Student: Here is the target, a DUF2247 family protein from the Bacillus subtilis group: MNILRVEENSFYAIEKRKWRYVILLEVKSKYSDHGIELLSKLAEVYADMNYPEDMAGFIHYHPFNNGCNSHLHSYEKNINRLCNLFQDFLVRKKQNIQNGLPL

And the starting minibinder, 81 residues long: SEEVSEEEAEFLVKILERLLEFLGEKGVIAFFLRYGKNPDQKEIIEKVVEEIVDDIKNKNYPKAKEKIKKAFKVFEEIRKN

Modelled complex:
Amino acid sequence: MNILRVEENSFYAIEKRKWRYVILLEVKSKYSDHGIELLSKLAEVYADMNYPEDMAGFIHYHPFNNGCNSHLHSYEKNINRLCNLFQDFLVRKKQNIQNGLPL
Amino acid sequence: SEEVSEEEAEFLVKILERLLEFLGEKGVIAFFLRYGKNPDQKEIIEKVVEEIVDDIKNKNYPKAKEKIKKAFKVFEEIRKN
């Protein structure tokens, strides 16, 4: 038996990664100005996609927060940080497409 | 060239359901029509994708998964030819 390569080359294996990218672009388009709602939708997609490692860094695991205004300000800064990480992720995936690299 | 597993079919249903949420039925059909290289292939794709989308919209996931598994050969043949 020759096991020199294990990469999957079927239509579904290749194209499902592109379909995830399309979904994430639509999420960005629809929710880009909505902060926490964007992160909430991204968490849904993350779970639907069986928790891909490359998305874990911007997934919001926020517990319920009933704190004062200083807690709300810090909370909002973290939301903005995670949304920026998502945007950086999409930039990298666009570059991968342009360079013929896996999504 | 290999069969689509039950796990892969379940995953693909979730992907298609998200595409349907954002693109709508006509948008999903139009999206997949781009894989067709000629009118005959596009006709086959439209029929297959419509049936899968209908099952998903009616929450008939077992039928959607079976159709996704059968559609695999259609899309593999299109990719190869």

Where do they meet?

Tutor: On a helical face of the target, where Phe11, Tyr12, Trp19, Val22, Ile23 and Met49 offer nonpolar surface among charged residues such as Glu26, Lys41, Glu44 and Asp48. The binder uses helices 1, 2 and 4. Every structure and binding effect here is computed, not measured.

Student: Start with E8Q/I15M/L23K. Binder Glu8 pairs with target Lys16, Ile15 touches target Trp19 and Met49, and Leu23 meets target Glu26.

Tutor: It scores above the start and becomes the running best. Gln8 turns to target Tyr12, Met15 also reaches Lys16 and Arg20, and Lys23 forms a salt bridge with Glu26. Longer reach and matched charge may both help.

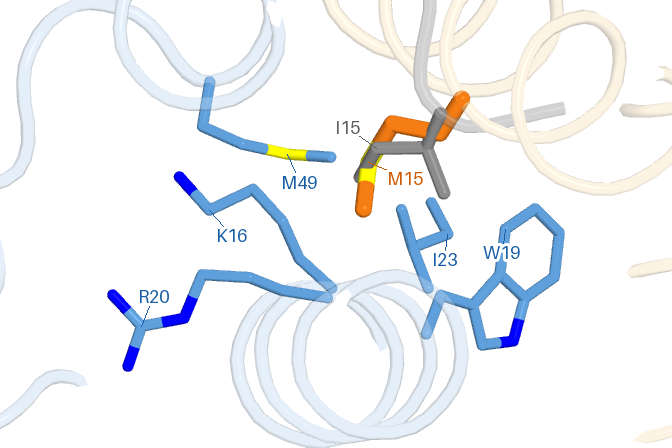
I15M near target Lys16, Trp19, Arg20 and Met49, with the old side chain gray, the new orange and target residues blue. Here and below, any dashes link polar atoms that lie close in one sampled model; the text follows the consensus of the predictions, so the two can differ.

Student: Q8R/F11W/F72W? Binder Gln8 touches target Tyr12, Phe11 meets Lys16, Asp48 and Met49, and Phe72 covers target Phe11, Tyr12, Glu15 and Trp19.

Tutor: That scores far below the running best. Arg8 finds no lasting partner, Trp11 leaves target Asp48 and Met49, and Trp72 loses Glu15 and Trp19. The combined bulk may disturb the fit.

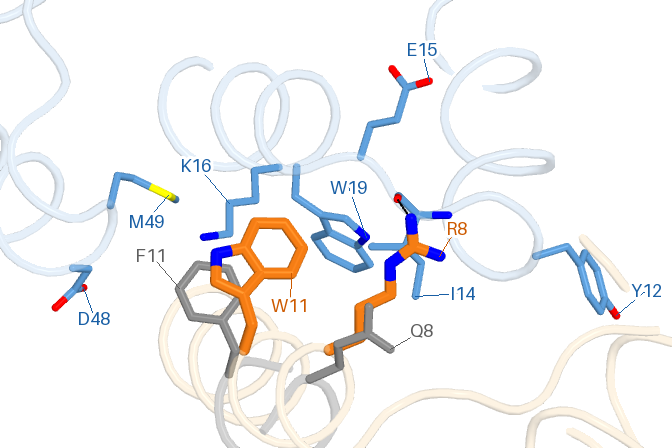
F11W and Q8R near target Tyr12, Lys16, Trp19 and Met49.

Student: M15F? Binder Met15 lies among target Lys16, Trp19, Arg20 and Met49.

Tutor: Far below, with no reliable placement of the binder. A broad, rigid ring probably cannot fit where methionine bends in.

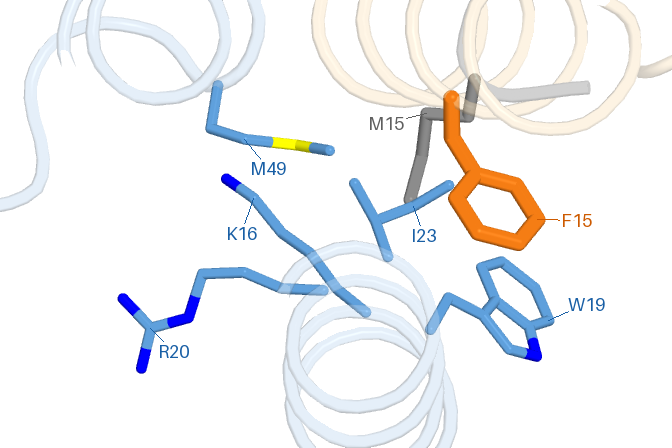
M15F among target Lys16, Trp19, Arg20 and Met49.

Student: E21L changes the binder's salt-bridge partner for target Lys41.

Tutor: This variant scores below the running best. Leu21 only grazes target Lys30, and losing the charge pair is the likely cost.

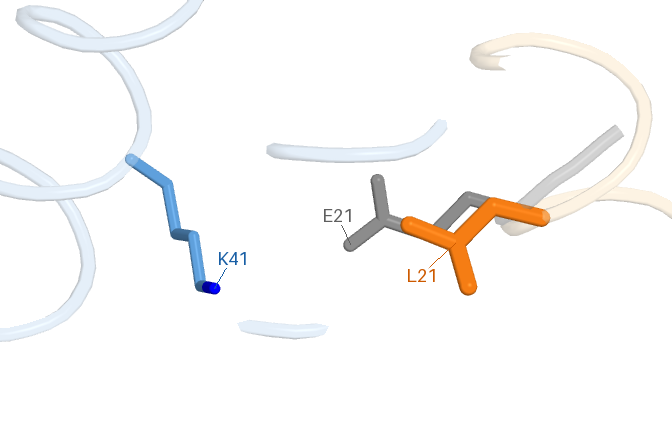
E21L beside target Lys41.

Student: F11L/Y35I/E76F? Binder Phe11 meets target Lys16, Asp48 and Met49, Tyr35 hydrogen-bonds to Glu15 and Trp19, and Glu76 touches target Phe11.

Tutor: It lands far below, and the complex becomes uncertain. Isoleucine cannot make tyrosine's side-chain hydrogen bonds, though any of the swaps could be responsible.

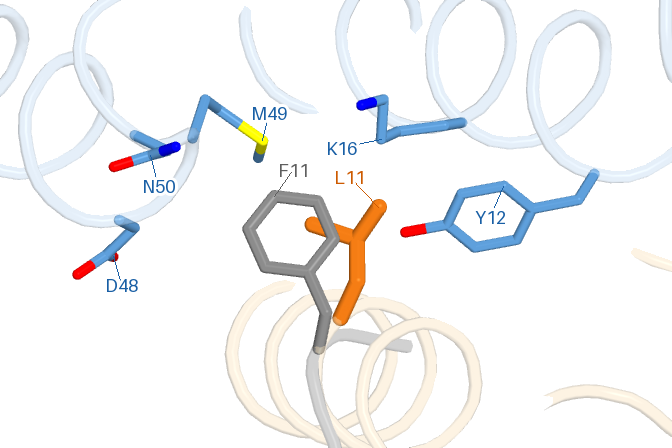
F11L, laid onto the earlier pose, near target Lys16, Asp48 and Met49.

Student: F22N? Binder Phe22 rests against target Ile23, Glu26, Val27 and Lys30.

Tutor: The variant scores far below, without a dependable binding mode. Small, polar asparagine is probably poor cover for target Ile23 and Val27.

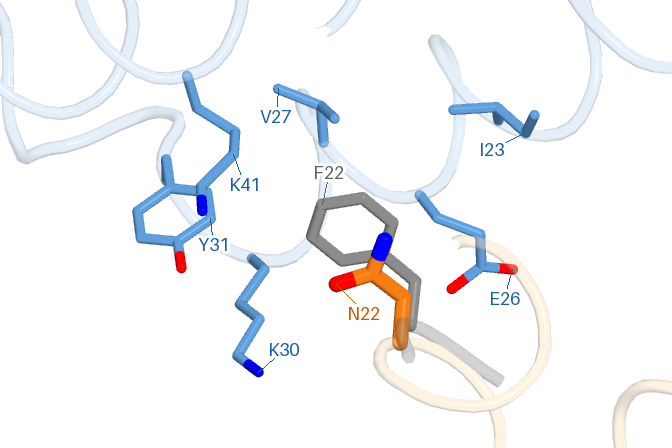
F22N, laid onto the earlier pose, near target Ile23, Glu26, Val27 and Lys30.

Student: L19E? Binder Leu19 sits against target Val22 and Ile23.

Tutor: Far below the running best. The binder docks differently, with Glu19 hydrogen-bonded to target His60. Burying a charge on the original nonpolar patch is presumably too costly.

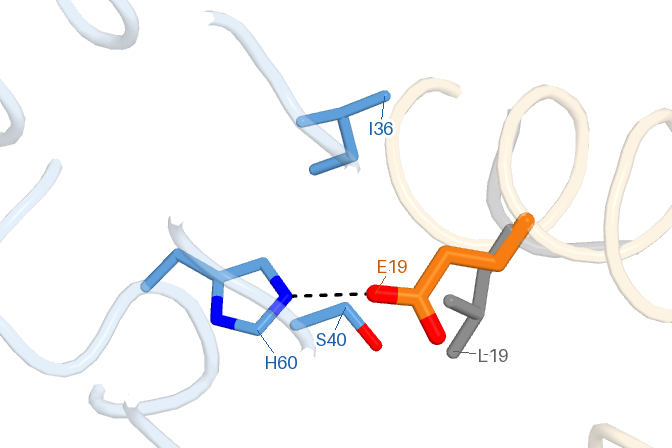
L19E near target Ile36, Ser40 and His60, with the old binder laid onto the new pose.

Student: L12A? Binder Leu12 touches target Tyr12 and Trp19.

Tutor: That drops far below. Ala12 holds neither ring, the binder shifts, and its Phe31 loses target Trp19. Leucine appears to fill space that a methyl group cannot.

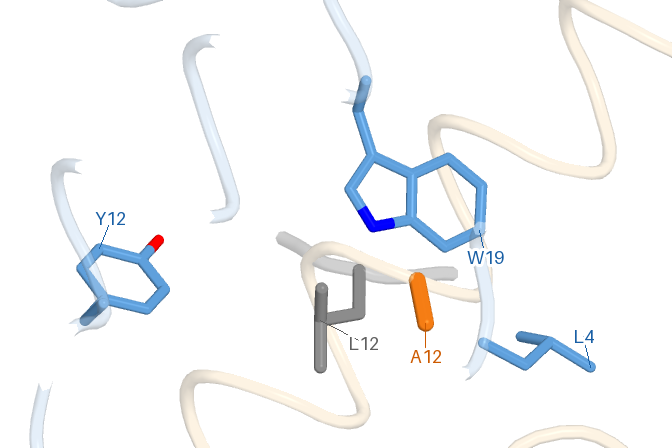
L12A near target Leu4, Tyr12 and Trp19.

Student: F22M/F32Y/E76Q? Binder Phe22 covers the patch around target Ile23, Phe32 meets Trp19, and Glu76 meets target Phe11.

Tutor: These modest swaps score far below, leaving the docking unresolved. No contacts are available to explain why.

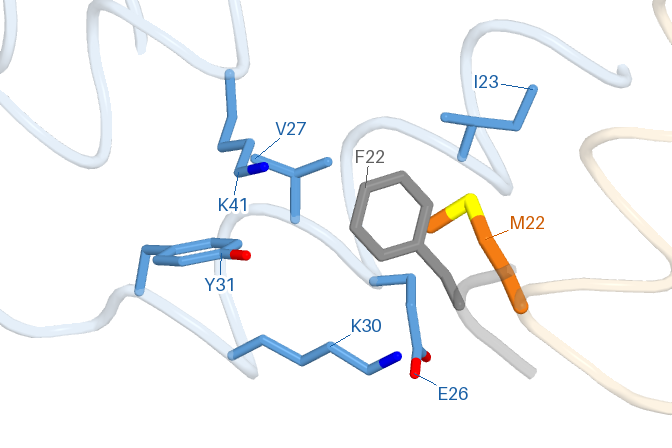
F22M near target Ile23, Glu26, Val27 and Lys30.

Student: F22L, at the same binder ring against target Ile23, Glu26, Val27 and Lys30?

Tutor: It scores above the running best and takes its place. Leu22 keeps target Ile23, Glu26 and Val27 and makes a backbone hydrogen bond with Lys30. A compact, branched hydrophobic group seems to fit better than a ring.

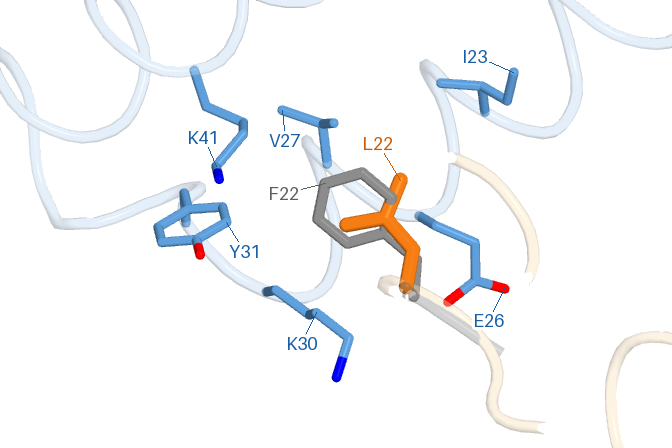
F22L near target Ile23, Glu26, Val27 and Lys30.

Student: V4L? Binder Val4, in a loop, currently has no regular partner.

Tutor: It scores about level, so valine stays. Leu4 reaches target Tyr12, but this peripheral contact apparently adds little.

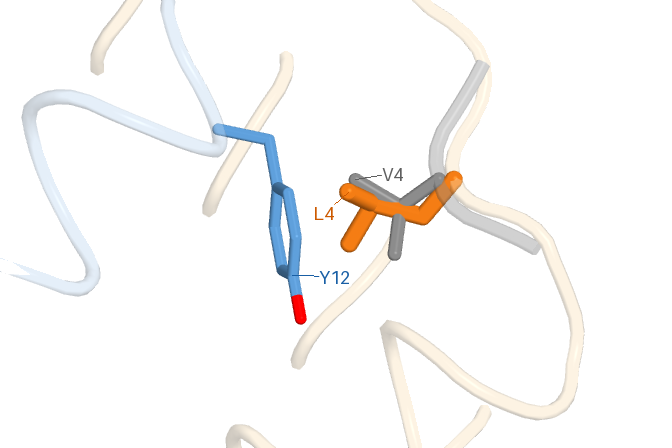
V4L beside target Tyr12.

Student: F11T/F32L/F72W? Binder Phe11 touches target Lys16, Met49 and Asn50, Phe32 meets Trp19, and Phe72 spans target Phe11, Tyr12, Glu15 and Trp19.

Tutor: Scoring above the running best, this is carried forward. Thr11 only brushes the target, while Leu32 and Trp72 keep their predecessors' partners. Binder Leu16 now reaches target Trp19, and Arg18 reaches Val45. F72W also appeared in a losing variant, so context seems to matter: smaller residues elsewhere may let the large ring settle.

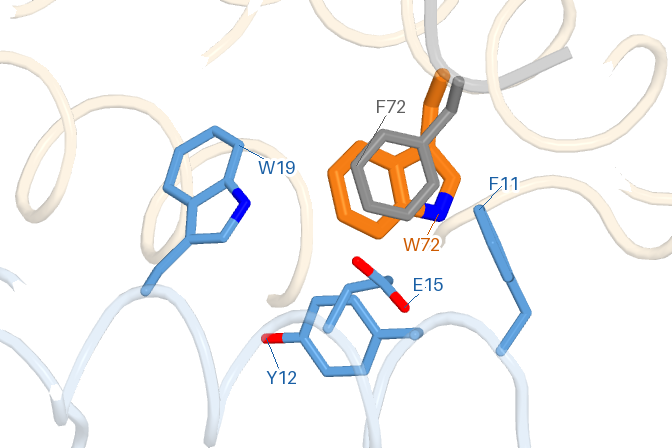
F72W against target Phe11, Tyr12, Glu15 and Trp19.

Student: L12A/L19A/L22E? These binder leucines touch, in order, target Tyr12 and Trp19, Ile23, and the stretch from Ile23 to Lys30.

Tutor: The result is far below, with no trustworthy complex. L12A was already costly alone, and the others strip away more hydrophobic surface.

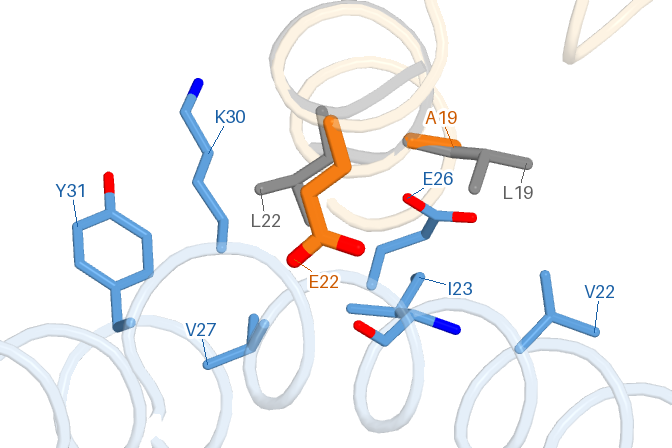
L22E and L19A, laid onto the earlier pose, near target Val22, Ile23, Glu26 and Val27.

Student: R18N/K23H/F75Y? Binder Arg18 bridges to target Glu44 and Asp48 and touches Ile23 and Val45. Lys23 pairs with Glu26, and Phe75 meets target Phe11.

Tutor: Far below, and the binder's position is unclear. Removing positive charges that face target acids is a plausible cause, though the added hydroxyl could matter too.

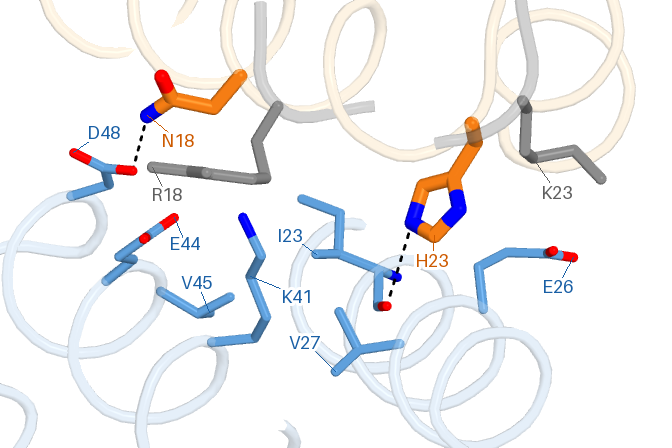
R18N and K23H near target Glu26, Glu44 and Asp48.

Student: L12Y/K23Y/W72L? Binder Leu12 and Trp72 share target Tyr12 and Trp19, Trp72 also meets Phe11 and Glu15, and Lys23 pairs with Glu26.

Tutor: This scores far below, with no convincing arrangement. Crowding at binder position 12, the lost charge and the missing ring are all candidates.

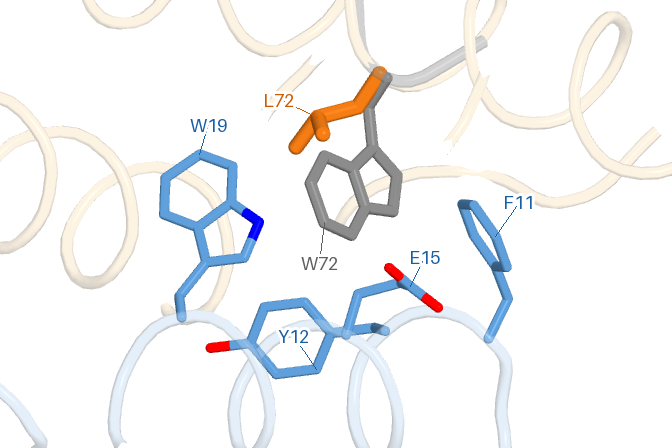
W72L, laid onto the earlier pose, near target Phe11, Tyr12, Glu15 and Trp19.

Student: K14Y/L22E/W72Y? Binder Lys14 touches target Asp48, Leu22 lies by Ile23, Glu26, Val27 and Lys30, and Trp72 covers the aromatic patch.

Tutor: It falls far below, again without reliable docking. Glu22 would put an acid beside target Glu26 and nonpolar side chains, a likely but unisolated problem.

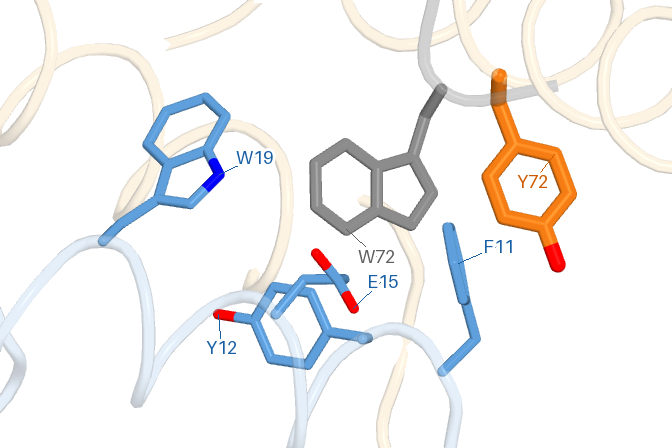
W72Y, laid onto the earlier pose, near target Phe11, Tyr12, Glu15 and Trp19.

Student: E7D/L16F/E76Q? Binder Glu7 has no consistent contact, Leu16 touches target Trp19, and Glu76 touches target Phe11.

Tutor: It roughly ties, and the running best stays. Asp7 remains free, while Phe16 and Gln76 keep the same partners. Binder Lys23 gains target Val22 as Leu12 loses Trp19, changes that may cancel.

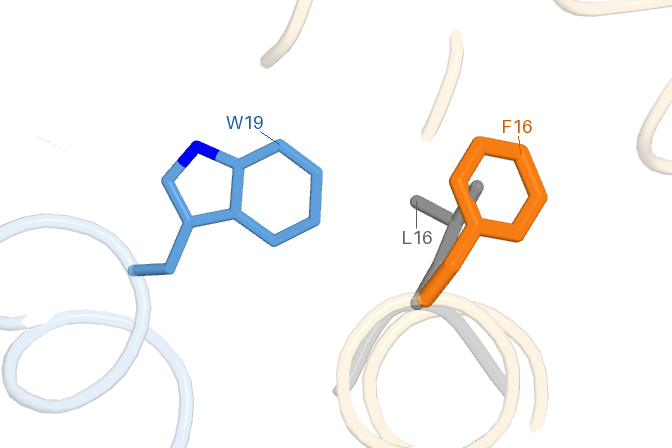
L16F beside target Trp19.

Student: K14Y/Y35Q/E76V? Binder Lys14 meets target Asp48, Tyr35 hydrogen-bonds to Glu15 and Trp19, and Glu76 meets target Phe11.

Tutor: That scores below the running best. Tyr14 and Val76 keep those partners, but Gln35 loses its hold, and binder Trp72 slips off target Trp19. A new salt bridge from binder Arg79 to Glu15 apparently cannot compensate.

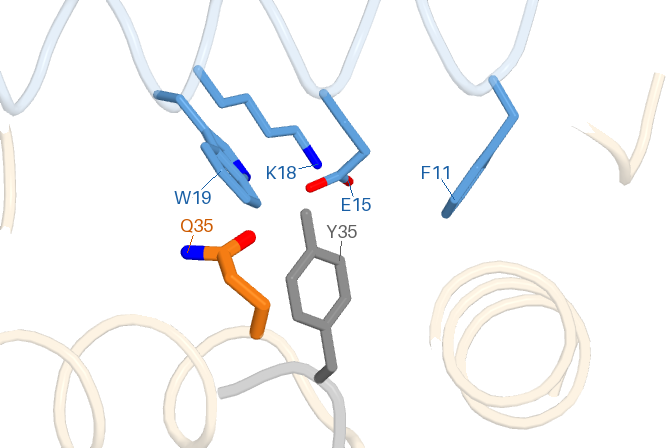
Y35Q near target Phe11, Glu15, Lys18 and Trp19.

Student: K14Y/E21D/E76F? Binder Lys14 touches target Asp48, Glu21 pairs with Lys41, and Glu76 touches target Phe11.

Tutor: The variant scores far below. Tyr14 only skims target Asp48, and Asp21, perhaps too short for Lys41, grazes Lys30. Phe76 moves to target Trp19, which binder Leu12 and Leu16 lose, suggesting a rearranged interface.

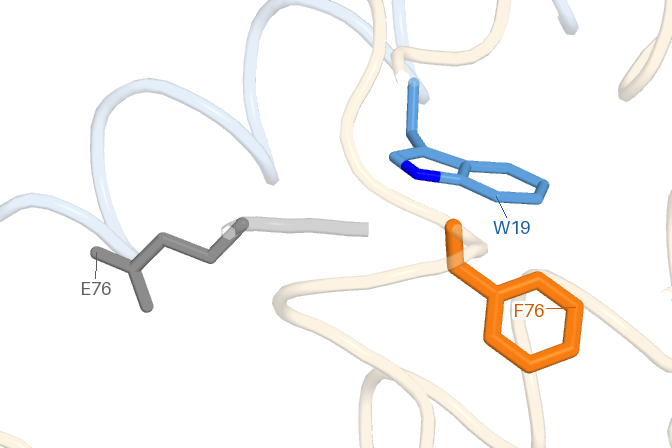
E76F near target Trp19, with the old binder laid onto the new pose.

Student: Which design is best overall?

Tutor: The one carrying E8Q/F11T/I15M/F22L/L23K/F32L/F72W. It scores far above the start, with a confidently predicted interface: SEEVSEEQAETLVKMLERLLELKGEKGVIAFLLRYGKNPDQKEIIEKVVEEIVDDIKNKNYPKAKEKIKKAWKVFEEIRKN

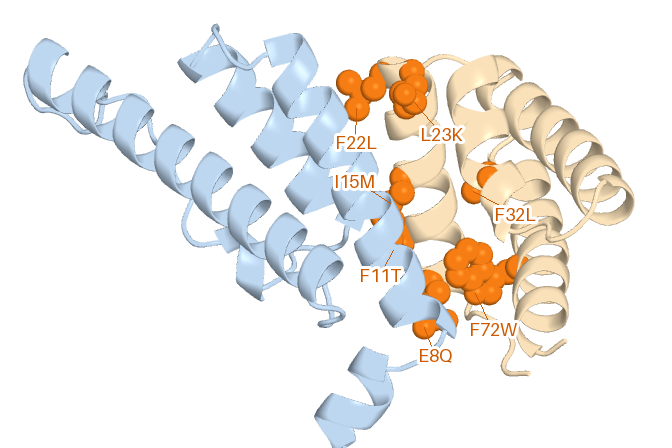
The final complex, target pale blue and binder pale orange, with side chains that differ from the start as orange spheres.

Student: So what does this target want from a binder?

Tutor: The predictions favor well-fitted hydrophobic side chains along target Tyr12, Trp19 and Ile23: leucine at binder positions 12, 19 and 22, and flexible methionine at 15. Binder Phe31 and Leu32 add cover on Trp19, while Trp72 and Phe75 meet target Phe11. Trp72 gains only alongside Thr11 and Leu32, so treat them as a set.

Around that core, they favor binder Glu21 opposite target Lys41, Arg18 opposite Glu44 and Asp48, Lys23 opposite Glu26, and Tyr35 hydrogen-bonding to Glu15 and Trp19. Only Glu21 among these is tested alone.

Avoid shrinking binder position 12, a rigid ring at 15, an acid at 19 and polar side chains at 22. Extra contact from loop position 4 brings no predicted gain.